# A nanobody against a putative pterin-4-alpha-carbinolamine dehydratase

A helical surface that mixes alanines and other hydrophobic residues with glutamates and lysines poses an awkward chemical problem. A binder has to cover the nonpolar parts without leaving the neighbouring charges stripped of water and short of partners. The surface here belonged to a putative bacterial pterin-4-alpha-carbinolamine dehydratase, and the binder was a nanobody. All structures were computed, and every verdict on binding came from scoring their interfaces rather than from measurement.

The target sequence: MKTPLLSSEELTASLATLNGWAVEGKEIVKTFKFAAYLAGIDFVSKLGHAAEAMNHHPDLIVGWRKVTVKLSTHSAGGLTELDLTLAREAEKIASA

The starting nanobody: EVQLVESGGGLVQAGGSLRLSCVASGIDISTNTLAWYRQPPGNERDWVATIYDETTLYADSVKGRFTVSRDNAKNTLYLQMNSLEPEDTATYYCWDVRARIWGQGTLVTVSS

Here is the predicted structure of the unmutated complex.
């Protein structure tokens, strides 16, 4: 059974609790900043393990002491609970 | 040879509980990223739960009812399934991300 798309109300409510995430088309996007370049690499590595285990993969853009995370569920044509699950996990990893 | 073997499936009435086991051999799973998936009859394999480091993640459909855990001494991954519903009927598989291997699956049937 496919994961359903989030309603506009679900998305709005969830983003209100997730500081710094923006809707860009069919994606949610946030750039995380780090005190060191390798902290960004460690963040990417940890988030990658969760993504691979869920078979749900963000686009990750690694820059100088920052990482941009882009999430979407292409098979559903938009955003689903899987995108929110990884967004919340990214927040946990970044704040640890 | 690396193997994952699931067990603990069976027939259970709605509202019941089951605990699934996934015993690993040929690798040490204590630090691995592991997941449970399920494949309902005639459908694709869906993610259920993940454990990595000290973190557990759950699909919304099972959150609050299912618990993933591991016992490093027995090299075993568990899935405790409570408050089962007919929609939970599926073959359940464990998956090791690093080894990229699946178990053979264990069938869970939840009757109303």

Residues are numbered sequentially along each chain, with no antibody numbering scheme. In the starting model, the nanobody's T33, T50, Y52 and V97 lay against the target helix bearing H49, A50, E52 and A53, and its Y52 also reached target E89. From the framework, Y37 hydrogen-bonded to the target backbone at A53, M54 and N55, while W47 rested on target M54 and L82. A script chose the mutations, all in the nanobody, and applied each to the best design so far.

## Contacts with the target helices

The first design carried A35L, at the end of CDR1, where the alanine only grazed target A53. This was predicted to weaken binding greatly, and the starting design was retained. No reliable pose emerged for the variant. A light contact need not mean spare room, and the leucine probably could not fit between the two proteins.

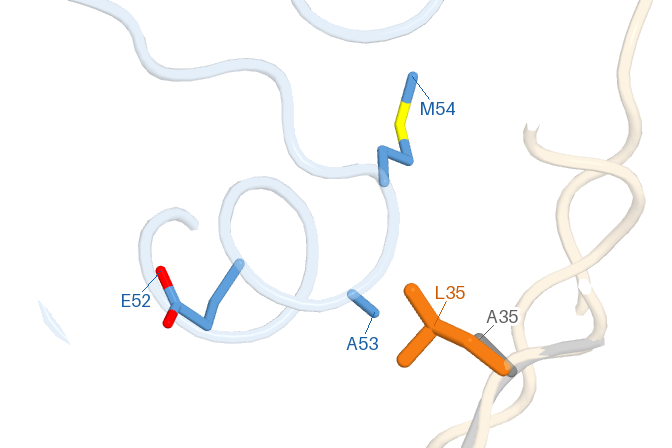
A35L laid onto the earlier design's pose near target E52, A53 and M54, with the old side chain gray, the new one orange and target residues blue. Only one of the repeated predictions is pictured each time, with dashes for its possible hydrogen bonds; the text follows the consensus of the predictions, so the two can differ.

Next came Y52L in CDR2. The tyrosine lay against target A50 and E89 and made a hydrogen bond to the glutamate. Predicted binding weakened, the complex could not be modelled with confidence, and the mutation was dropped. Leucine is hydrophobic, but it has neither a flat ring nor a hydroxyl, and either loss could have mattered.

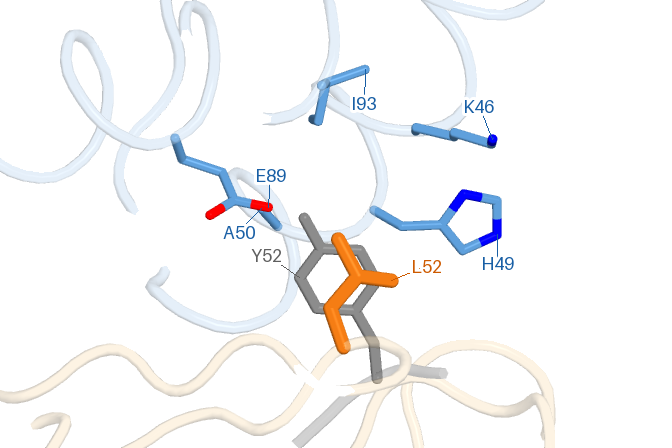
Y52L with target K46, H49, A50, E89 and I93.

## The CDR1 loop

D28T removed a negative charge from a CDR1 position that had no lasting contact with the target. Predicted binding was essentially unchanged, so the starting design stayed. The threonine found no partner either, as would be expected for a side chain away from the interface.

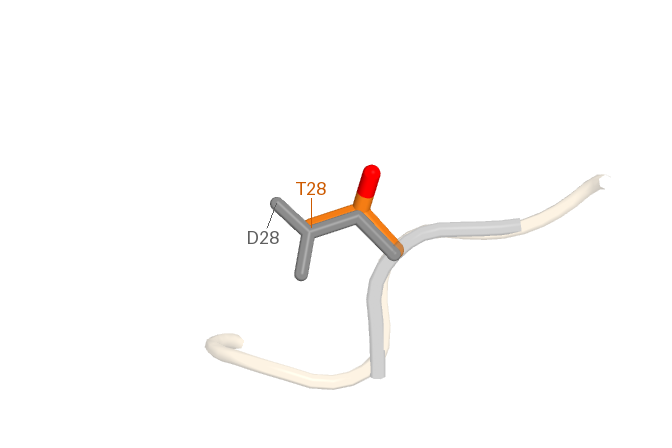
D28T, with no target residue near enough to be drawn.

N32D added a negative charge further along the loop, where the asparagine likewise made no consistent contact. This design was predicted to strengthen binding and became the best so far, so D32 was carried forward. The aspartate did not engage the target. The only new feature was that nanobody K63 came close to target R88, a pairing of like charges that should be unfavourable. The contacts therefore do not explain the gain.

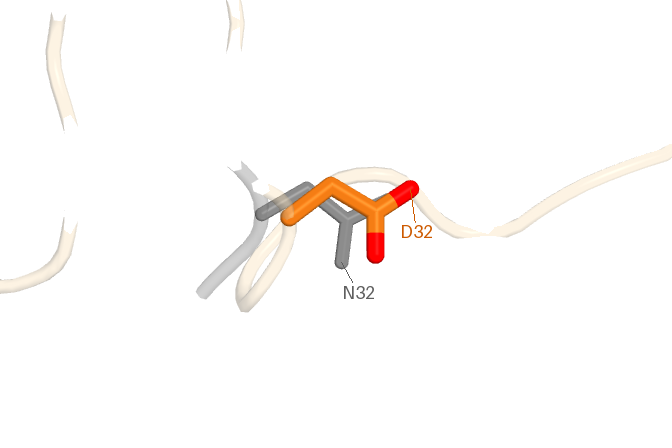
N32D, with no target residue within drawing range.

## Around target A50 and A53

Y52L was then tested on the N32D background, in which the tyrosine rested on target H49 and A50 and still hydrogen-bonded to E89. Here the predicted weakening was large, and the tyrosine was kept. Again there was no trustworthy pose, which suggested that D32 could not compensate for what the tyrosine supplied.

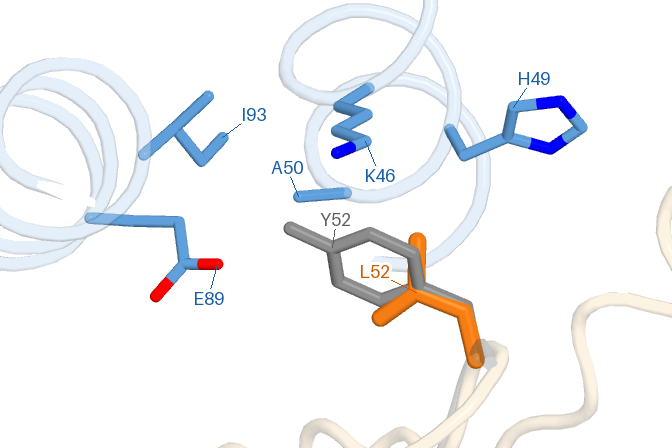
Y52L superposed on the earlier design's pose, with target K46, H49, A50, E89 and I93.

L57G removed a CDR2 side chain that lay against target E89. It was predicted to weaken binding sharply and was not adopted. The variant had no dependable placement on the target. A glutamate has a nonpolar stem that leucine can cover, and glycine would give up that contact while also making the backbone more flexible. This design could not separate the two effects.

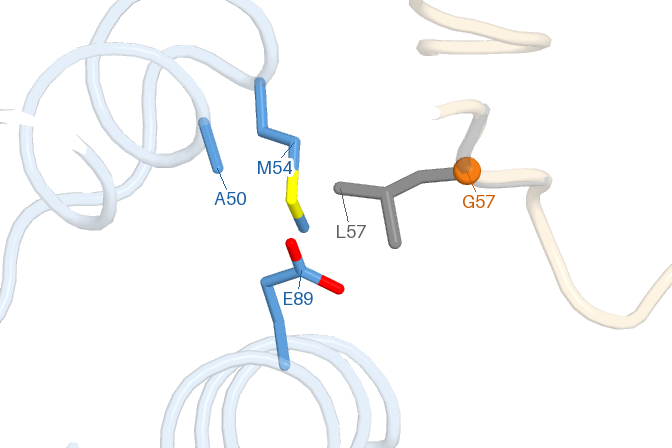
L57G mapped onto the earlier design's pose, with target A50, M54 and E89.

A35M returned to the alanine that brushed target A53, this time with a long, unbranched side chain. Predicted binding fell steeply, and the N32D design remained the best so far. The binding mode was left uncertain. Since flexible methionine fared as poorly as branched leucine, the likely difficulty was volume rather than shape.

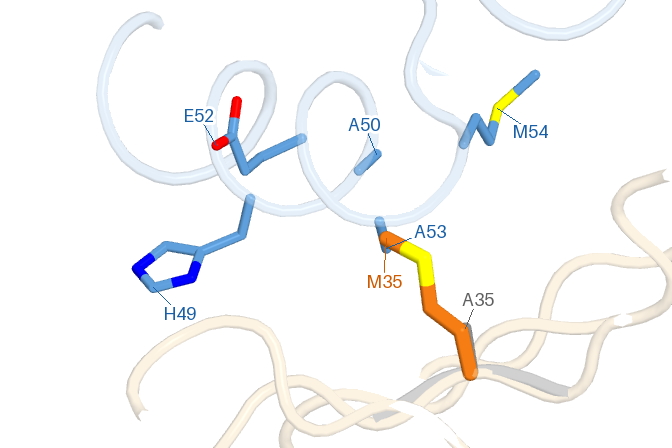
A35M laid onto the earlier design's pose, with target H49, A50, E52, A53 and M54.

T50V swapped a hydroxyl for a methyl group on a CDR2 residue that sat against target A53. The mutation was predicted to strengthen binding, making N32D+T50V the best design so far. Valine kept the contact with A53. It has almost the shape of threonine, so the gain plausibly came from presenting a wholly nonpolar surface to the alanine's methyl group. The improvement came despite the loss of hydrogen bonds from nanobody Y37 to the backbone of target M54 and from the backbone of nanobody D60 to target E81.

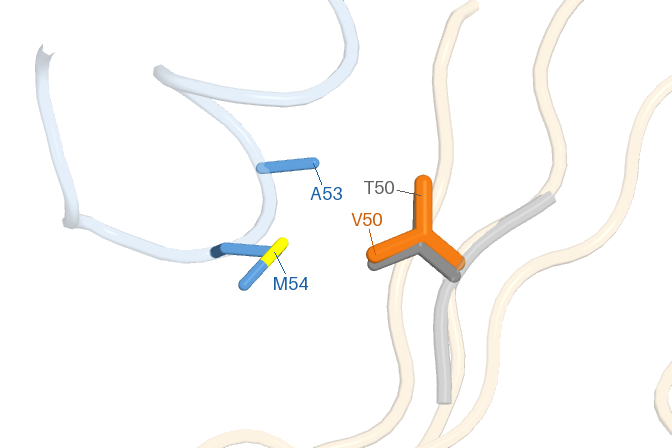
T50V beside target A53 and M54.

## The CDR2 tyrosine and the CDR3 valine

In this background, nanobody Y52 lay across target K46, H49, A50 and E89, with its hydrogen bond to E89 intact. Y52M replaced it with a flexible hydrophobic chain. A large loss of binding was predicted, and the mutation was discarded. No convincing complex was obtained. Methionine offers length, but presumably could not reproduce the ring's broad face or its polar tip.

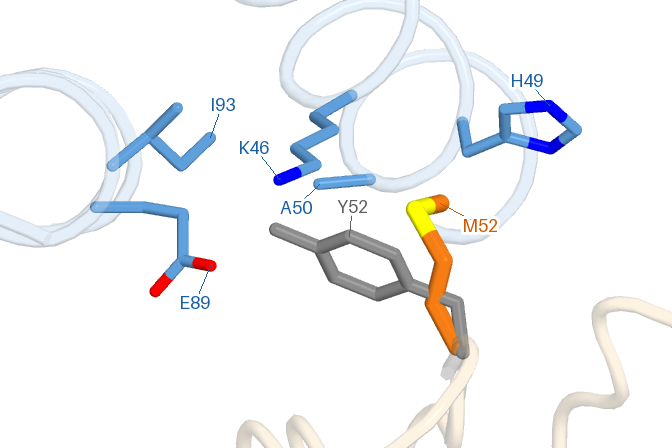
Y52M placed on the earlier design's pose, among target K46, H49, A50, E89 and I93.

V97I added a single carbon to the CDR3 valine that leaned on target E52 and A53. It was predicted to weaken binding substantially, so the valine stayed. The modelled pose was unreliable, leaving no firm contacts to inspect. Such a response to so conservative a change suggested a close fit against the helix.

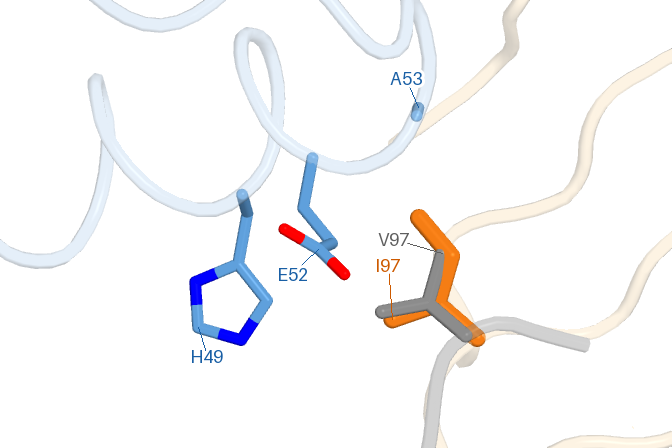
V97I with target H49, E52 and A53.

Y52S kept a hydroxyl but removed the ring that spanned target K46, H49, A50 and E89. Binding was predicted to be far weaker, and the best design so far stood. The variant could not be placed with any assurance. Serine holds its hydroxyl close to the backbone, probably too far from E89, and offers very little surface for packing.

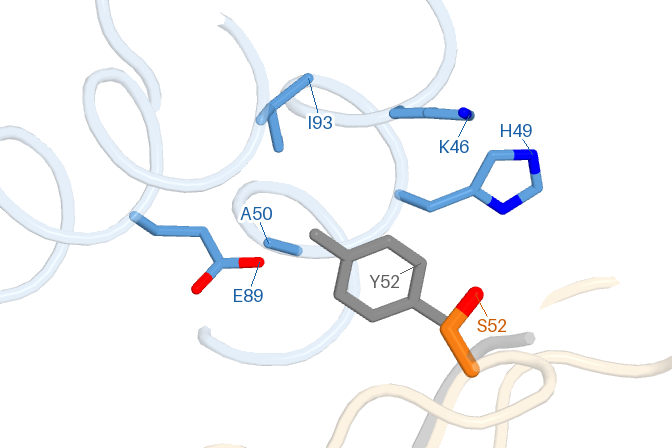
Y52S overlaid on the earlier design's pose, with target K46, H49, A50, E89 and I93.

Y52N put an amide in place of the same tyrosine, the hydrogen-bond partner of target E89. This too was predicted to weaken binding severely and was set aside. Its pose remained unresolved. Asparagine can donate a hydrogen bond to a carboxylate, but it is much shorter than tyrosine and is likely a poor cover for target A50.

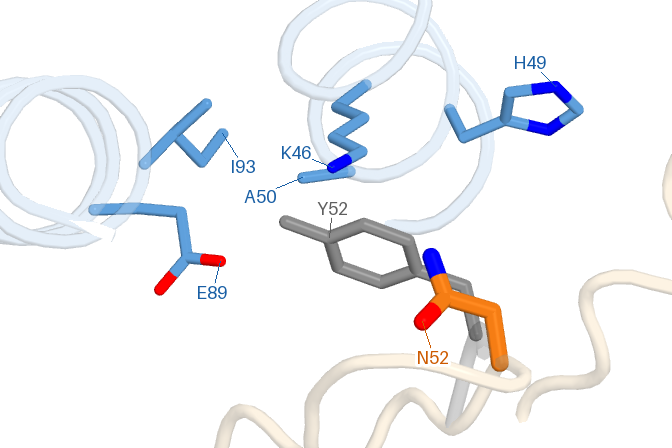
Y52N on the earlier design's pose, with target K46, H49, A50, E89 and I93.

Y52L was tried again, now alongside N32D+T50V, where the ring touched target K46 as well as H49, A50 and E89. The predicted penalty was heavy, no credible pose was found, and the tyrosine remained. Neither the hydrophobic nor the polar replacements had stood in for it, which suggested that the site needed ring, reach and hydroxyl together. Phenylalanine was not tested, so the hydroxyl's own share was unknown.

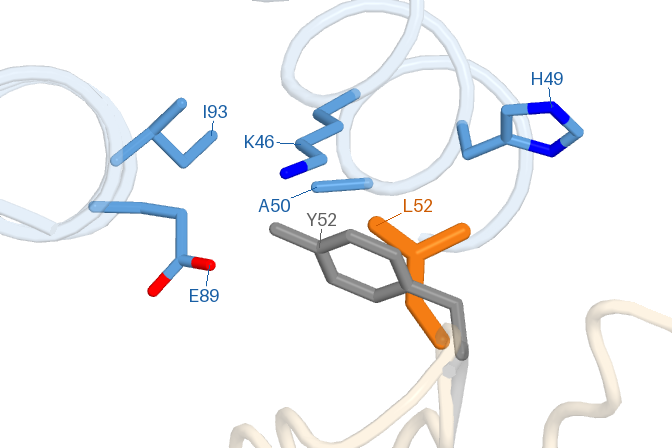
Y52L set onto the earlier design's pose, with target K46, H49, A50, E89 and I93.

## Along target H49 and E52

T33S removed the methyl group from a CDR1 threonine that both rested on target H49 and hydrogen-bonded to it. The change was predicted to weaken binding greatly and was not kept. Serine made only glancing contact with target H49 and A53, and the hydrogen bond was gone, although nanobody V50 picked up a contact with target M54. The methyl group probably supplied packing and also helped to hold the hydroxyl toward the histidine.

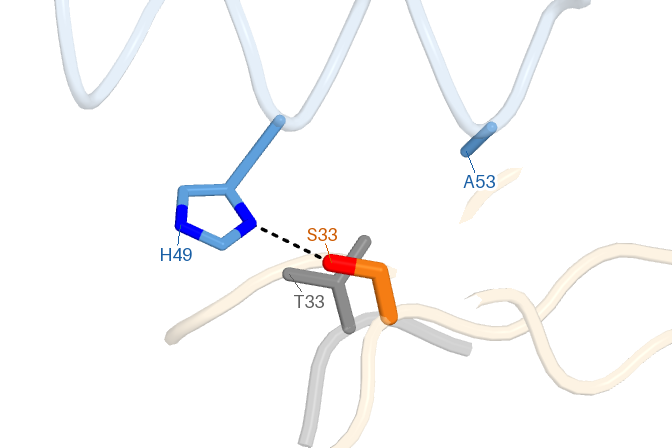
T33S next to target H49 and A53.

V97F put an aromatic ring where the valine met target E52 and A53. Predicted binding dropped a long way, leaving N32D+T50V in place. The model gave no settled arrangement of the two chains. As with isoleucine, the simplest reading was that the space beside the helix could not take more than a valine.

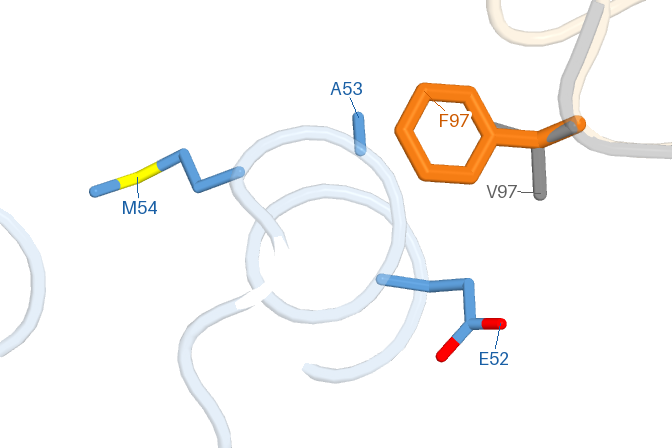
V97F transferred to the earlier design's pose, with target E52, A53 and M54.

T33K replaced the threonine paired with target H49 by a long, positively charged side chain. It was predicted to weaken binding drastically and was rejected. The variant lacked a well-defined pose. Lysine probably could not form the same short-range hydrogen bond and may have crowded the helix. Together with the serine result, this pointed to a need for threonine's particular size and shape.

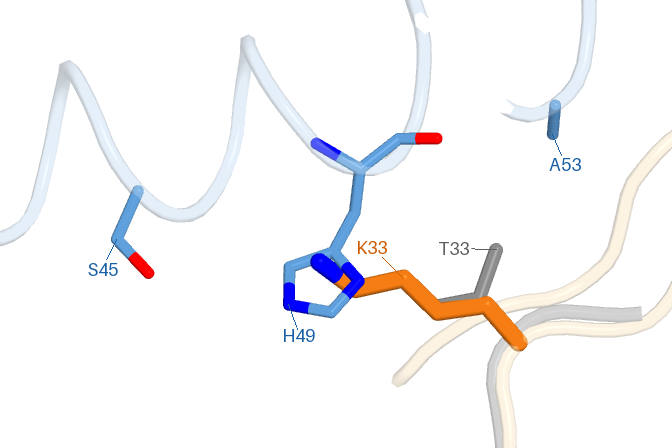
T33K laid onto the earlier design's pose, with target S45, H49 and A53.

## CDR2 near target E89

T55F introduced a large aromatic side chain at a CDR2 position where threonine only skimmed target E89. This mutation was predicted to strengthen binding greatly, and it was adopted. The phenylalanine settled against target K46, K92, I93 and A96, where the isoleucine, the alanine and the lysines' aliphatic stems offered a nonpolar surface that threonine had not reached.

Its neighbours gained as well. Nanobody Y52 now touched target I93, nanobody D53 formed a salt bridge with target K46, and the backbone of nanobody T56 hydrogen-bonded to target K92. In the framework, W47 lost its contact with target L82, and D60 no longer packed against target E81. The ring seemed to have anchored CDR2 across both helices, more than offsetting those losses.

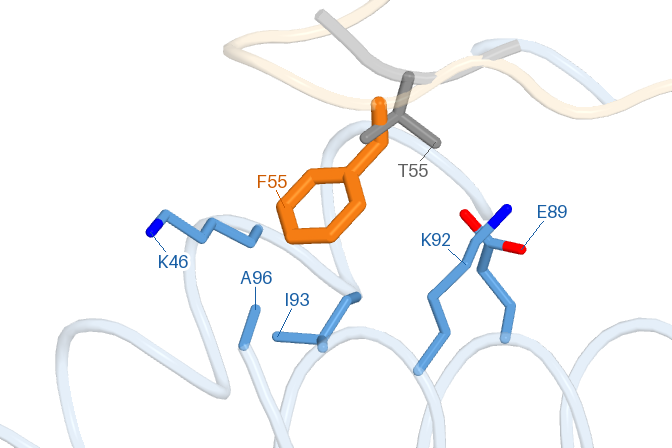
T55F with target K46, E89, K92, I93 and A96.

## What the target wants from a binder

The best design overall was N32D+T50V+T55F. It had a confidently modelled interface and was predicted to bind much more strongly than the starting nanobody.

Its sequence: EVQLVESGGGLVQAGGSLRLSCVASGIDISTDTLAWYRQPPGNERDWVAVIYDEFTLYADSVKGRFTVSRDNAKNTLYLQMNSLEPEDTATYYCWDVRARIWGQGTLVTVSS

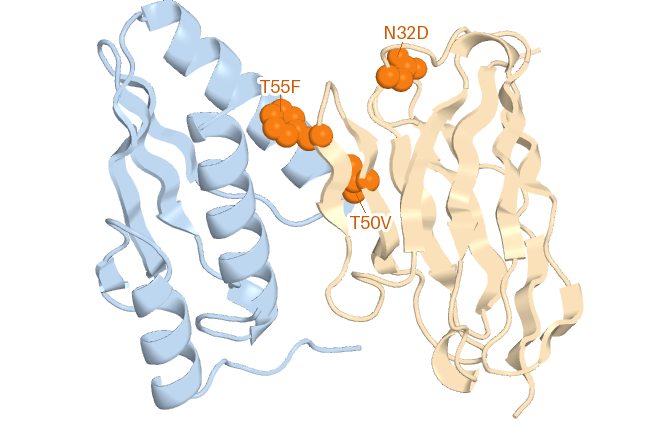
The whole final complex, with the target pale blue, the binder pale orange and the side chains that differ from the start shown as orange spheres.

The predictions favor an interface led by aromatic residues in CDR2. Nanobody position 52 did best as tyrosine, bridging the helices and hydrogen-bonding to target E89, and position 55 as phenylalanine, covering target I93, A96 and the nearby lysines. Leucine at 57 added packing against target E89, and aspartate at 53 paired with target K46. Framework Y37 and W47 supported the interface around target A53, M54 and T85, though neither was varied.

Along the helix carrying target H49 and A53, the models favor compact, closely fitted side chains on the nanobody: threonine at 33 for the histidine, alanine at 35, and valines at 50 and 97. Aspartate at 32 was also preferred, for reasons the contacts did not reveal.

The changes to avoid, by these predictions, are added bulk at nanobody positions 35 and 97, a shorter or much longer side chain at 33, glycine at 57, and the loss of the tyrosine at 52. Both A35 and T55 of the nanobody had touched the target only lightly, yet only position 55 gained from a larger residue, apparently because it had both room and unused nonpolar surface within reach.